# A minibinder against an SRPBCC domain protein

## The starting design

The starting design is a helical minibinder of 91 residues, modelled against a ligand-binding SRPBCC domain-containing protein. All structures and binding effects here are computed predictions, not laboratory measurements.

Target sequence: MNIIRLETFIDAPVDRVFDLSRSVELHKLSTRGTHEEAIDGKTSGLVELDDFITWRAKHLGVYQRLTVKIIAMDRPRSFVDTMLKGAFAHMKHTHLFEASATGTLMTDVFEYKSPLGALGRMADNLFLKAYMTKFLINRNQEIKAVAESDRWRDLLA

Starting binder: QIPPLDPEVVAELAQLFEDYGQSDDPAEKAELLKQMLYLLADNWPQIKARVAPDLSERDIRNFDEAVEFVRKMRESGEFFDSDKYIKILNQ

Predicted complex (target, then binder):
Amino acid sequence: MNIIRLETFIDAPVDRVFDLSRSVELHKLSTRGTHEEAIDGKTSGLVELDDFITWRAKHLGVYQRLTVKIIAMDRPRSFVDTMLKGAFAHMKHTHLFEASATGTLMTDVFEYKSPLGALGRMADNLFLKAYMTKFLINRNQEIKAVAESDRWRDLLA
Amino acid sequence: QIPPLDPEVVAELAQLFEDYGQSDDPAEKAELLKQMLYLLADNWPQIKARVAPDLSERDIRNFDEAVEFVRKMRESGEFFDSDKYIKILNQ
């Protein structure tokens, strides 16, 4: 089991940060370099409990698909998604949001297990962990940039 | 200072893992695993240099053994038993 934990401070209200974090449109913006598309499920708007999305994206030169489902939500404090289908043996992403006087601390706990035992551990060290860490950092920086500007108004009508 | 592994090898491995994850067909999964092991064996020196700092000595020893077994069986042959290589990798 691999764990990627990230903390991102965002100078914006917790409700805004939470809703941006579950925006299909913002996710597309944060991943334009990978040509990410929502091809099934909740393909626009804000994901809710029990929604699923199938993402098709170009990673490491190839198109890949990942289907995730929102399995828990306690707005504006947390939500959890898990993989239904994709390249992982298991994946769960916990999103936590803590309000403060000066903004929001957003915490991501991304837990995953690669398939195939030792081959999976090799793949983690060769490309998967570094790639996923960079992917999540880039996503979080886009959430931060949108939340701290006027751009959030275009996404959260 | 780890030399760069060919990005096309990494991309091909990633595609094989994706196809494996998407497949529900055991025969297709066995073929994909064979392709992964062949690609690993063909590129093991560069892959080993990249991953050895982060893998256990047991994992590295098991990979060294599995790679040699793949090379020998490819030279002799006509038959690939993916279950045997998986056992070597995970012993």
């Amino acid at each position: 089991m691999n764990i990627i934990r990230l903390e991102t401070f965002i100078d914006a209200p917790v409700d805004r940060v939470f809703d941006l974090s579950r925006s299909v449109e913002l996710h597309k913006l944060s991943t334009r370099g990978t040509h990410e598309e929502a091809i099934d499920g909740k393909t626009s708007g804000l994901v809710e409990l029990d929604d699923f999305i199938t993402w098709r994206a170009k990673h490491l030169g190839v198109y890949q698909r990942l289907t995730v489902k929102i399995i828990a939500m306690d707005r504006p404090r947390s939500f959890v998604d898990t993989m239904l289908k994709g390249a992982f043996a298991h994946m769960k992403h916990t999103h936590l949001f803590e309000a403060s006087a000066t903004g929001t601390l957003m915490t991501d706990v991304f837990e995953y297990k690669s398939p195939l035992g030792a081959l999976g551990r090799m793949a983690d060290n060769l490309f998967l962990k570094a790639y996923m860490t960079k992917f999540l950092i880039n996503r979080n920086q886009e959430i931060k940039a949108v939340a701290e500007s006027d751009r959030w108004r275009d996404l959260l009508a | 200072q780890i030399p760069p592994l060919d990005p096309e090898v990494v991309a091909e491995l990633a595609q094989l893992f994706e196809d494996y994850g998407q497949s529900d067909d055991p025969a297709e999964k066995a073929e994909l695993l064979k392709q992964m092991l062949y690609l690993l064996a063909d590129n093991w020196p560069q892959i080993k240099a990249r991953v050895a700092p982060d893998l256990s000595e047991r994992d590295i020893r098991n990979f060294d053994e599995a790679v040699e077994f793949v090379r020998k069986m490819r030279e002799s042959g006509e038959f690939f038993d993916s279950d045997k290589y998986i056992k070597i990798l995970n012993q």

On the binder's first helix, Val10, Gln15 and Glu18 meet target Leu60, Val62 and Gln64, and Phe17 rests against target Pro115 and Leu116. Binder Glu18 and Gln22 hydrogen-bond to the backbone of target Arg65. The other helices cover a largely hydrophobic target surface formed by Leu116, Ala118, Leu119, Met122 and Leu126.

Each step alters the best design so far. Residues belong to the binder unless marked as the target's.

## The hydrophobic surface and neighbouring strands

Step 1. Which prediction fits Leu37Val + Asn90Phe: stronger binder, weaker binder, or no change?

Result: No appreciable change, so the starting design stays. The shorter Val37 only grazes target Leu119, where leucine sat snugly, and Ile47 loses target Met122. Phe90 turns slight contact with target Ala118 and Arg121 into close packing, which may offset those losses.

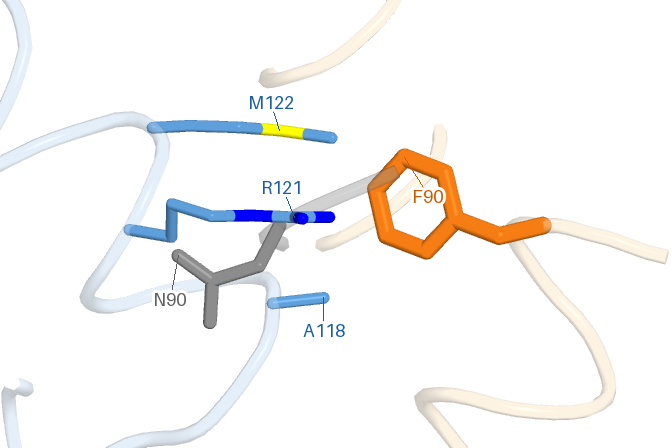
Asn90Phe near target Ala118, Arg121 and Met122, with the old side chain gray, the new one orange and target residues blue. Each close-up shows one of several predicted models, with close polar atoms joined by dashes; the text goes by what most predictions agree on, which may be fewer bonds.

Step 2. Should we expect Phe17Leu + Asp59Arg to leave binding intact, or alter it?

Result: Leave it intact, and neither change is kept. Leu17 holds target Pro115 but gives up target Leu116, while Arg59, on the third helix, brings a like charge near target Arg121. Neither apparent drawback shows in the outcome.

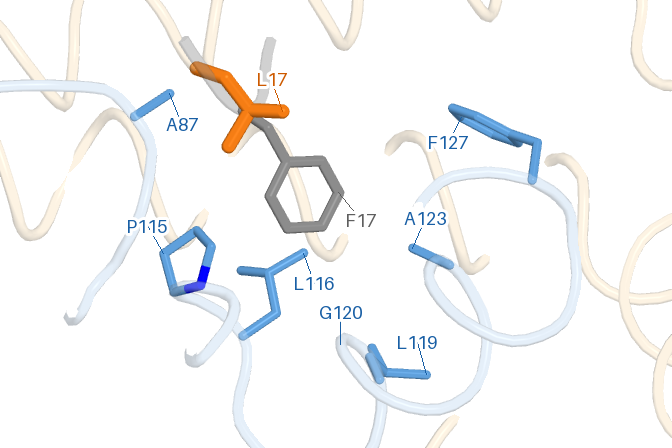
Phe17Leu beside target Pro115, Leu116 and Phe127.

Step 3. Would one expect Tyr20Leu + Val51Met to bind less well than the best design so far?

Result: Yes, weaker binding is predicted, and the pair is dropped. Beforehand, Val51 lies against target Met122 and Leu126, while Tyr20 has no stable contact. The variant cannot be placed reliably, so the cause is unclear.

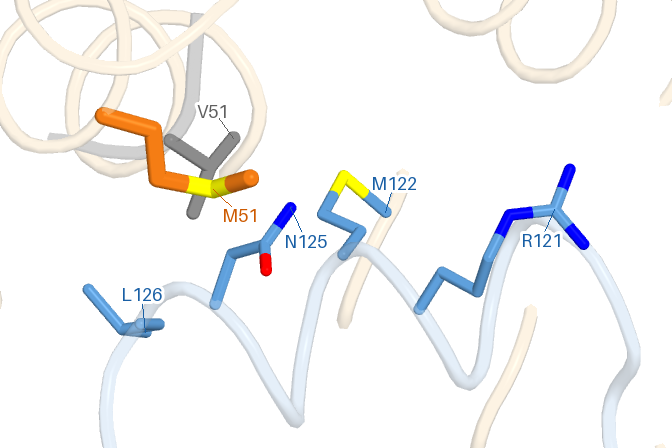
Val51Met near target Met122, Asn125 and Leu126.

Step 4. Is Gln22Asn + Ile47Trp predicted to lose affinity?

Result: Yes, predicted affinity falls, and both changes are set aside. The variant's position is uncertain. Asparagine may be too short to reach the backbone of target Arg65, or tryptophan too bulky where Ile47 meets target Met122.

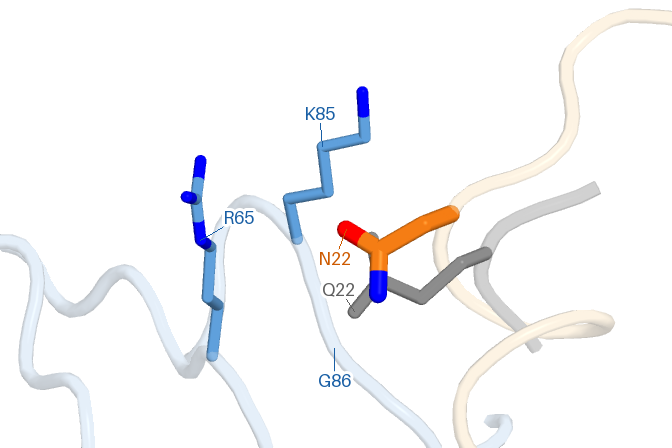
Gln22Asn near target Arg65, Lys85 and Gly86.

Step 5. Is Phe17Tyr + Asp54Val modelled as a stronger or weaker binder than the best design so far?

Result: Neither; it is about on par and is not kept. Tyr17 preserves the ring's contacts with target Pro115 and Leu116 and adds target Ala87. Val54 only brushes target Leu126, and Ile47 loses target Met122.

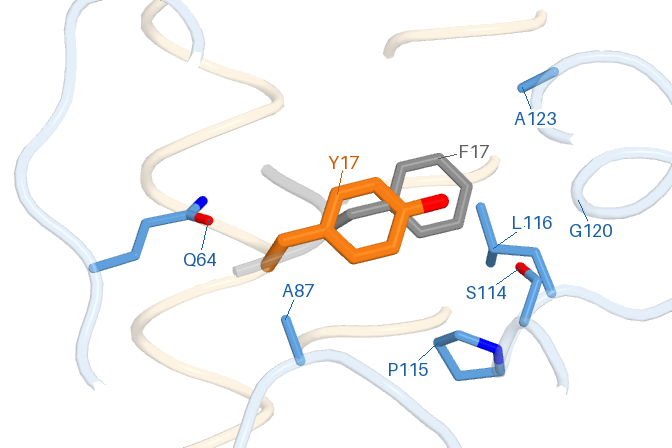
Phe17Tyr among target Ala87, Pro115 and Leu116.

Step 6. How would predicted binding shift with Val51Trp + Asp54Gln?

Result: It would probably not shift, so the starting design stays. Trp51 retains target Leu126 but loses target Met122, and Gln54 adds only a glancing contact. This end of the second helix seems to accept bulk without rewarding it.

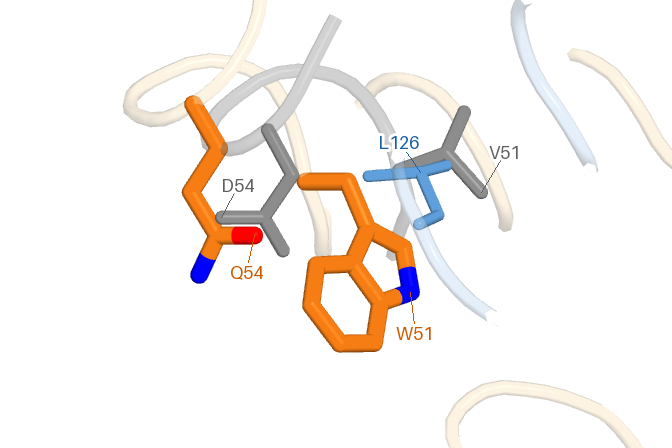
Val51Trp + Asp54Gln beside target Leu126.

Step 7. Where does Phe17Gln + Asp54Asn belong by predicted binding: stronger, weaker, or unchanged?

Result: Essentially unchanged, and it is not adopted. Gln17 trades the ring's packing for faint contact with target Gln64 and Ala87, while position 54 remains unengaged. An aromatic ring at 17 appears dispensable in this design.

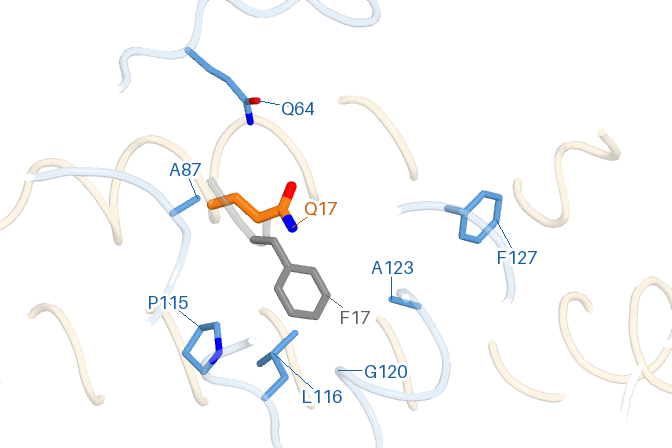
Phe17Gln near target Gln64, Ala87 and Pro115.

Step 8. Should we expect binding to hold steady or move with Phe17Asn + Leu37Val?

Result: Hold steady, and the starting design remains. Asn17 only skims target Ala87 and Pro115, and Val37 loses target Leu119. The contacts do not explain why shedding this hydrophobic packing costs so little.

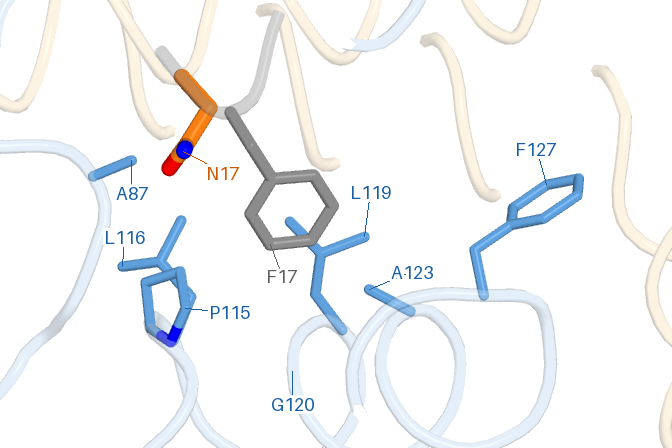
Phe17Asn near target Ala87, Pro115 and Leu119.

Step 9. Is Asp59Glu + Ile86Lys predicted to bind less well than the best design so far?

Result: No, comparable binding is expected, and neither change is retained. Neither position makes lasting contact with the target before or after, which plausibly explains the tolerance.

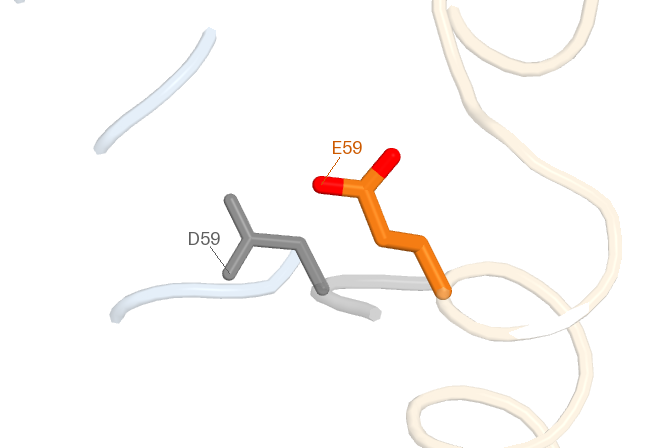
Asp59Glu, with no target residue close enough to draw.

Step 10. Does Phe17Asp + Asp24Ala lose computed affinity?

Result: Yes, so it is discarded. No dependable placement emerges. A carboxylate beside nonpolar target Pro115 and Leu116 could be costly to bury, especially as neutral asparagine is tolerated there. However, Ala24 also removes a negative charge near target Lys85.

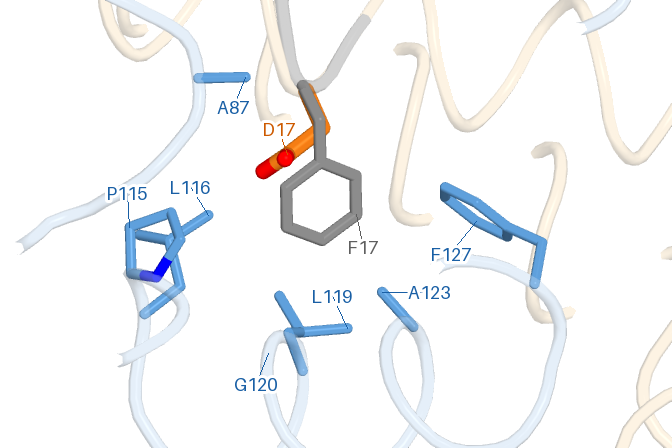
Phe17Asp, overlaid on the earlier pose, near target Pro115, Leu116 and Phe127.

Step 11. Is Ala14Thr + Gln22Asp predicted to bind more strongly or more weakly?

Result: More weakly, and it is dropped. Its binding geometry is unresolved. Branched threonine might crowd target Leu60 and Gln64, which Ala14 lightly touches, while aspartate lacks glutamine's reach and amide donor near target Arg65.

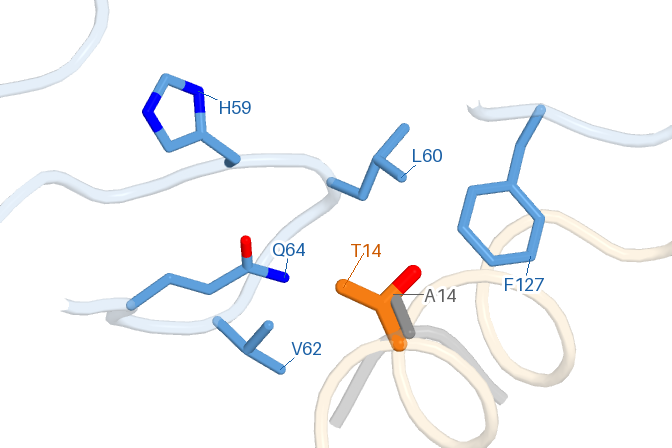
Ala14Thr, overlaid on the earlier pose, near target Leu60, Val62 and Gln64.

Step 12. How would modelled binding respond to Met36Ser + Asp54Leu?

Result: It would probably stay level, so neither change is kept. Small, polar Ser36 gives up most of methionine's contact with target Leu116, and Phe17 and Ile47 also lose packing. Leu54 newly settles against target Leu126, perhaps compensating.

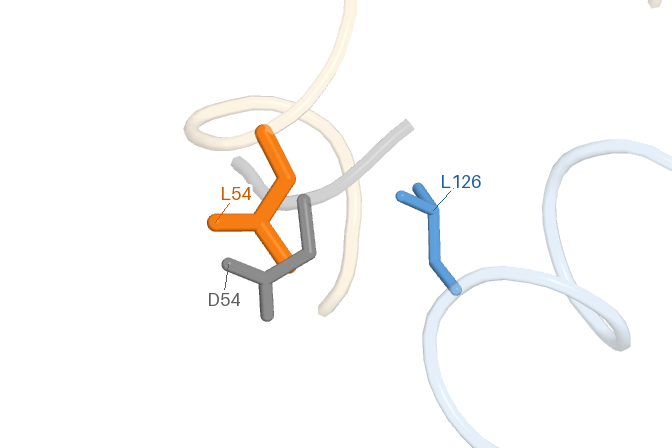
Asp54Leu beside target Leu126.

Step 13. Is the prediction for Leu5Phe + Phe17Trp a stronger binder, a weaker binder, or no change?

Result: A predicted weaker binder, which is set aside. Leu5 starts in a loop without stable target contact, so tryptophan's bulk near target Pro115 and Leu116 is a plausible cause. With the variant's placement uncertain, Phe5 cannot be ruled out.

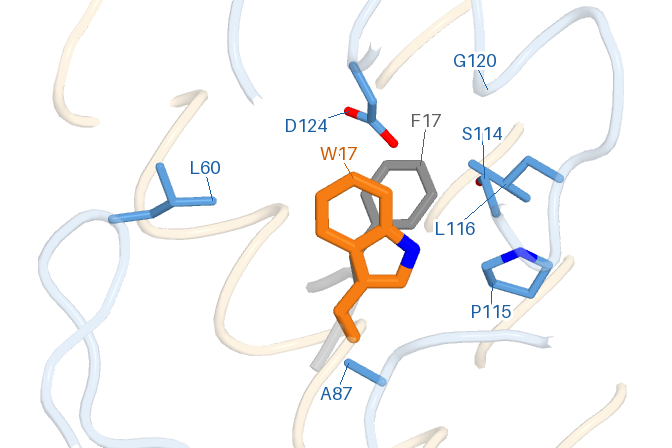
Phe17Trp near target Ala87, Pro115 and Leu116.

Step 14. Should we expect Gln22Val + Asn90Arg to preserve binding, or alter it?

Result: Preserve it, and the starting design stays. Val22 loses the hydrogen bond to target Arg65 and leans on target Gln64, while Arg90 just grazes target Gly117. The binder shifts: Phe17 reaches target Phe127 and Asp54 hydrogen-bonds to target Asn125, possibly balancing the losses.

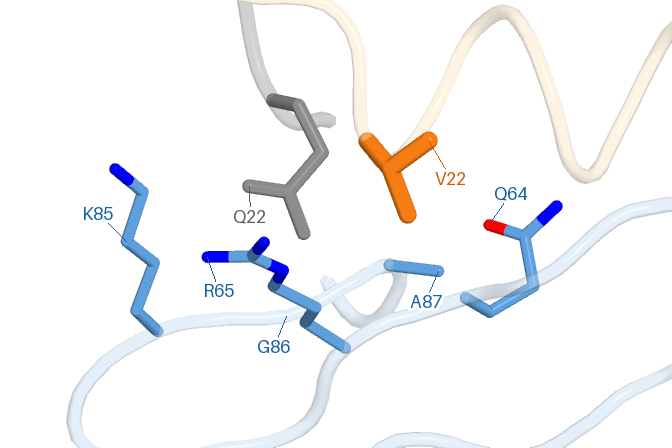
Gln22Val near target Gln64, Arg65 and Lys85.

## Along the target helix and its flanking loops

Step 15. Would one expect Phe63Leu + Phe79Pro to bind less well than the best design so far?

Result: No; far better binding is predicted, and both changes are carried forward. On the third helix, Leu63 keeps phenylalanine's contacts with target Ala118 and Met122 and adds target Leu119. Met36 moves from target Leu116 to target Leu119, which Leu37 releases, and Phe17 gains target Phe127.

The smaller leucine may let the helices nest better. Pro79 has no stable target contact but could stiffen its loop, so the credit belongs to the pair.

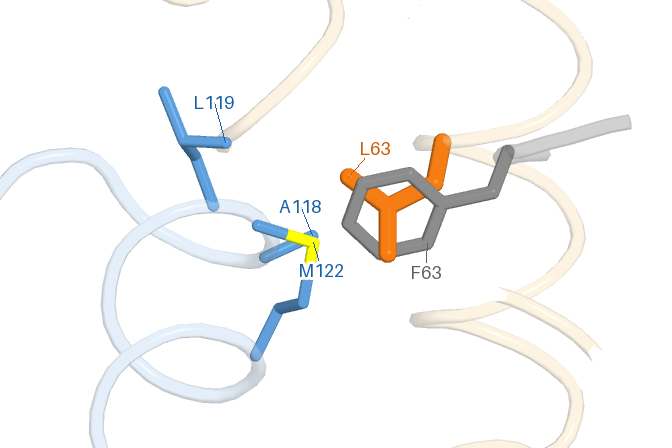
Phe63Leu against target Ala118, Leu119 and Met122.

Step 16. Is affinity predicted to fall with Asp19Arg + Leu55Phe?

Result: No, predicted affinity rises, and this becomes the best design so far. The long Arg19 side chain reaches target Val62, where aspartate had no steady contact. Phe55, in a loop, meets target Arg121, Met122 and Asn125 as leucine did, perhaps covering them more fully. Leu13 gains target Met122 and Phe17 gains target Ser114, although Glu18 loses its bond to target Arg65. Either change could be responsible.

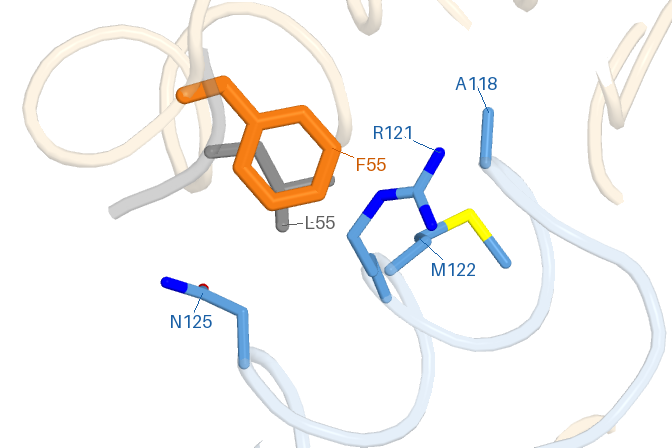
Leu55Phe against target Arg121, Met122 and Asn125.

Step 17. Is Val10Met + Tyr20Leu expected to be a stronger or weaker binder than the best design so far?

Result: Weaker, so it is dropped. By now, Val10 spans target Leu126 and Phe127, and Tyr20 spans target Pro115 and Leu116. Each replacement holds only the leucine of its pair. Tyr20Leu also features in the predicted loss at step 3, suggesting that the ring matters, though it is never changed alone.

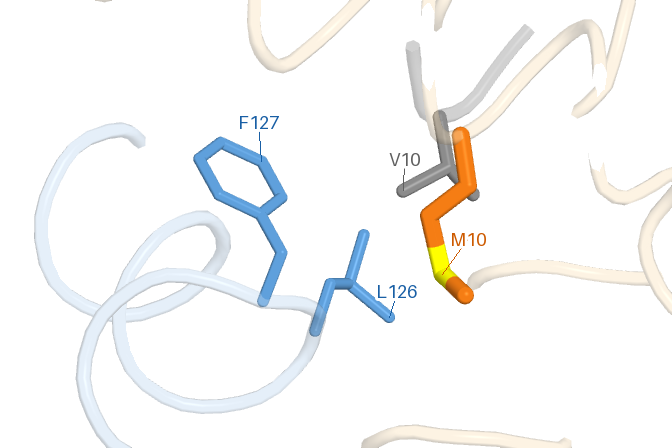
Val10Met beside target Leu126 and Phe127.

Step 18. How would predicted binding shift if the binder took on Asp24Glu + Leu89Trp?

Result: It would likely weaken greatly, and the pair is discarded. Glu24 preserves the salt bridge to target Lys85. Trp89, on the fourth helix, still contacts target Leu119 but loses the backbone hydrogen bond to target Ala118. Phe17, Tyr20 and Met36 also lose contacts, so the large indole may be levering the surfaces apart, although Glu24 could contribute.

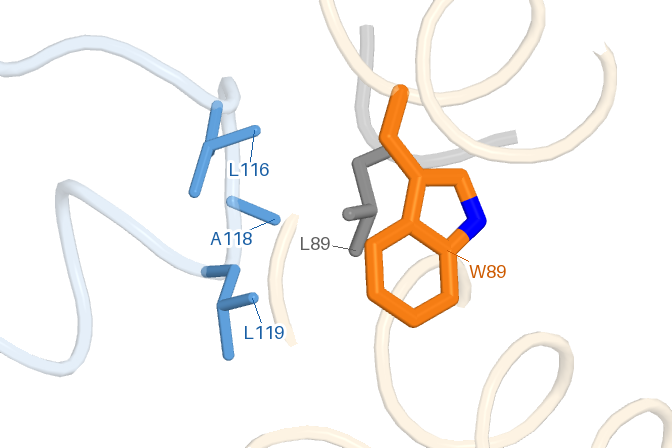
Leu89Trp near target Leu116, Ala118 and Leu119.

## The whole interface

The best design overall carries Asp19Arg + Leu55Phe + Phe63Leu + Phe79Pro. It is predicted to bind far better than the start, with a confidently modelled interface.

Final binder: QIPPLDPEVVAELAQLFERYGQSDDPAEKAELLKQMLYLLADNWPQIKARVAPDFSERDIRNLDEAVEFVRKMRESGEPFDSDKYIKILNQ

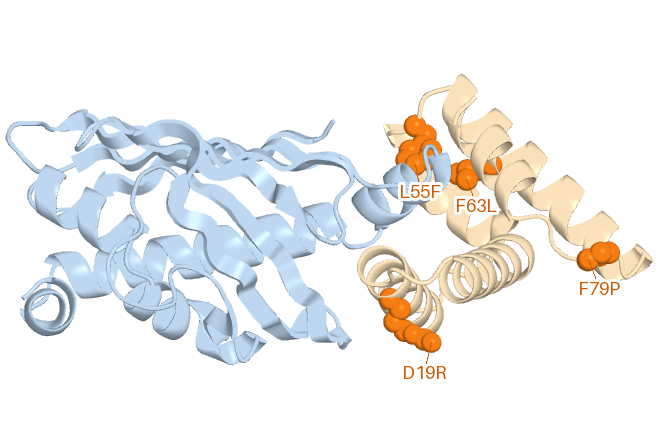
The final complex, with the target pale blue, the binder pale orange and side chains that differ from the start as orange spheres.

The predictions favor close hydrophobic coverage of the target helix and its flanking loops. Aliphatic Leu63, Leu89 and Met36 cover target Ala118 and Leu119, while Leu13, Ile47 and aromatic Phe55 surround target Met122. Val10 and Val51 meet target Leu126, and the rings of Phe17 and Tyr20 lie against target Pro115. The support for Leu63 is shared with Pro79, and that for Phe55 with Arg19.

Around this core, the favored design uses polar partners: Glu18 and Gln22 hydrogen-bond to target Gln64 and Arg65, Asp54 bonds to target Asn125, and Asp24 and Asp59 form salt bridges with target Lys85 and Arg121.

Because every change comes paired, the cautions are tentative. The predictions argue most strongly against tryptophan at 89, and also against tryptophan at 17 or 47, aspartate at 17, leucine at 20, and asparagine or aspartate at 22. They favor side chains sized to fit this surface, since an added contact often brings no predicted gain.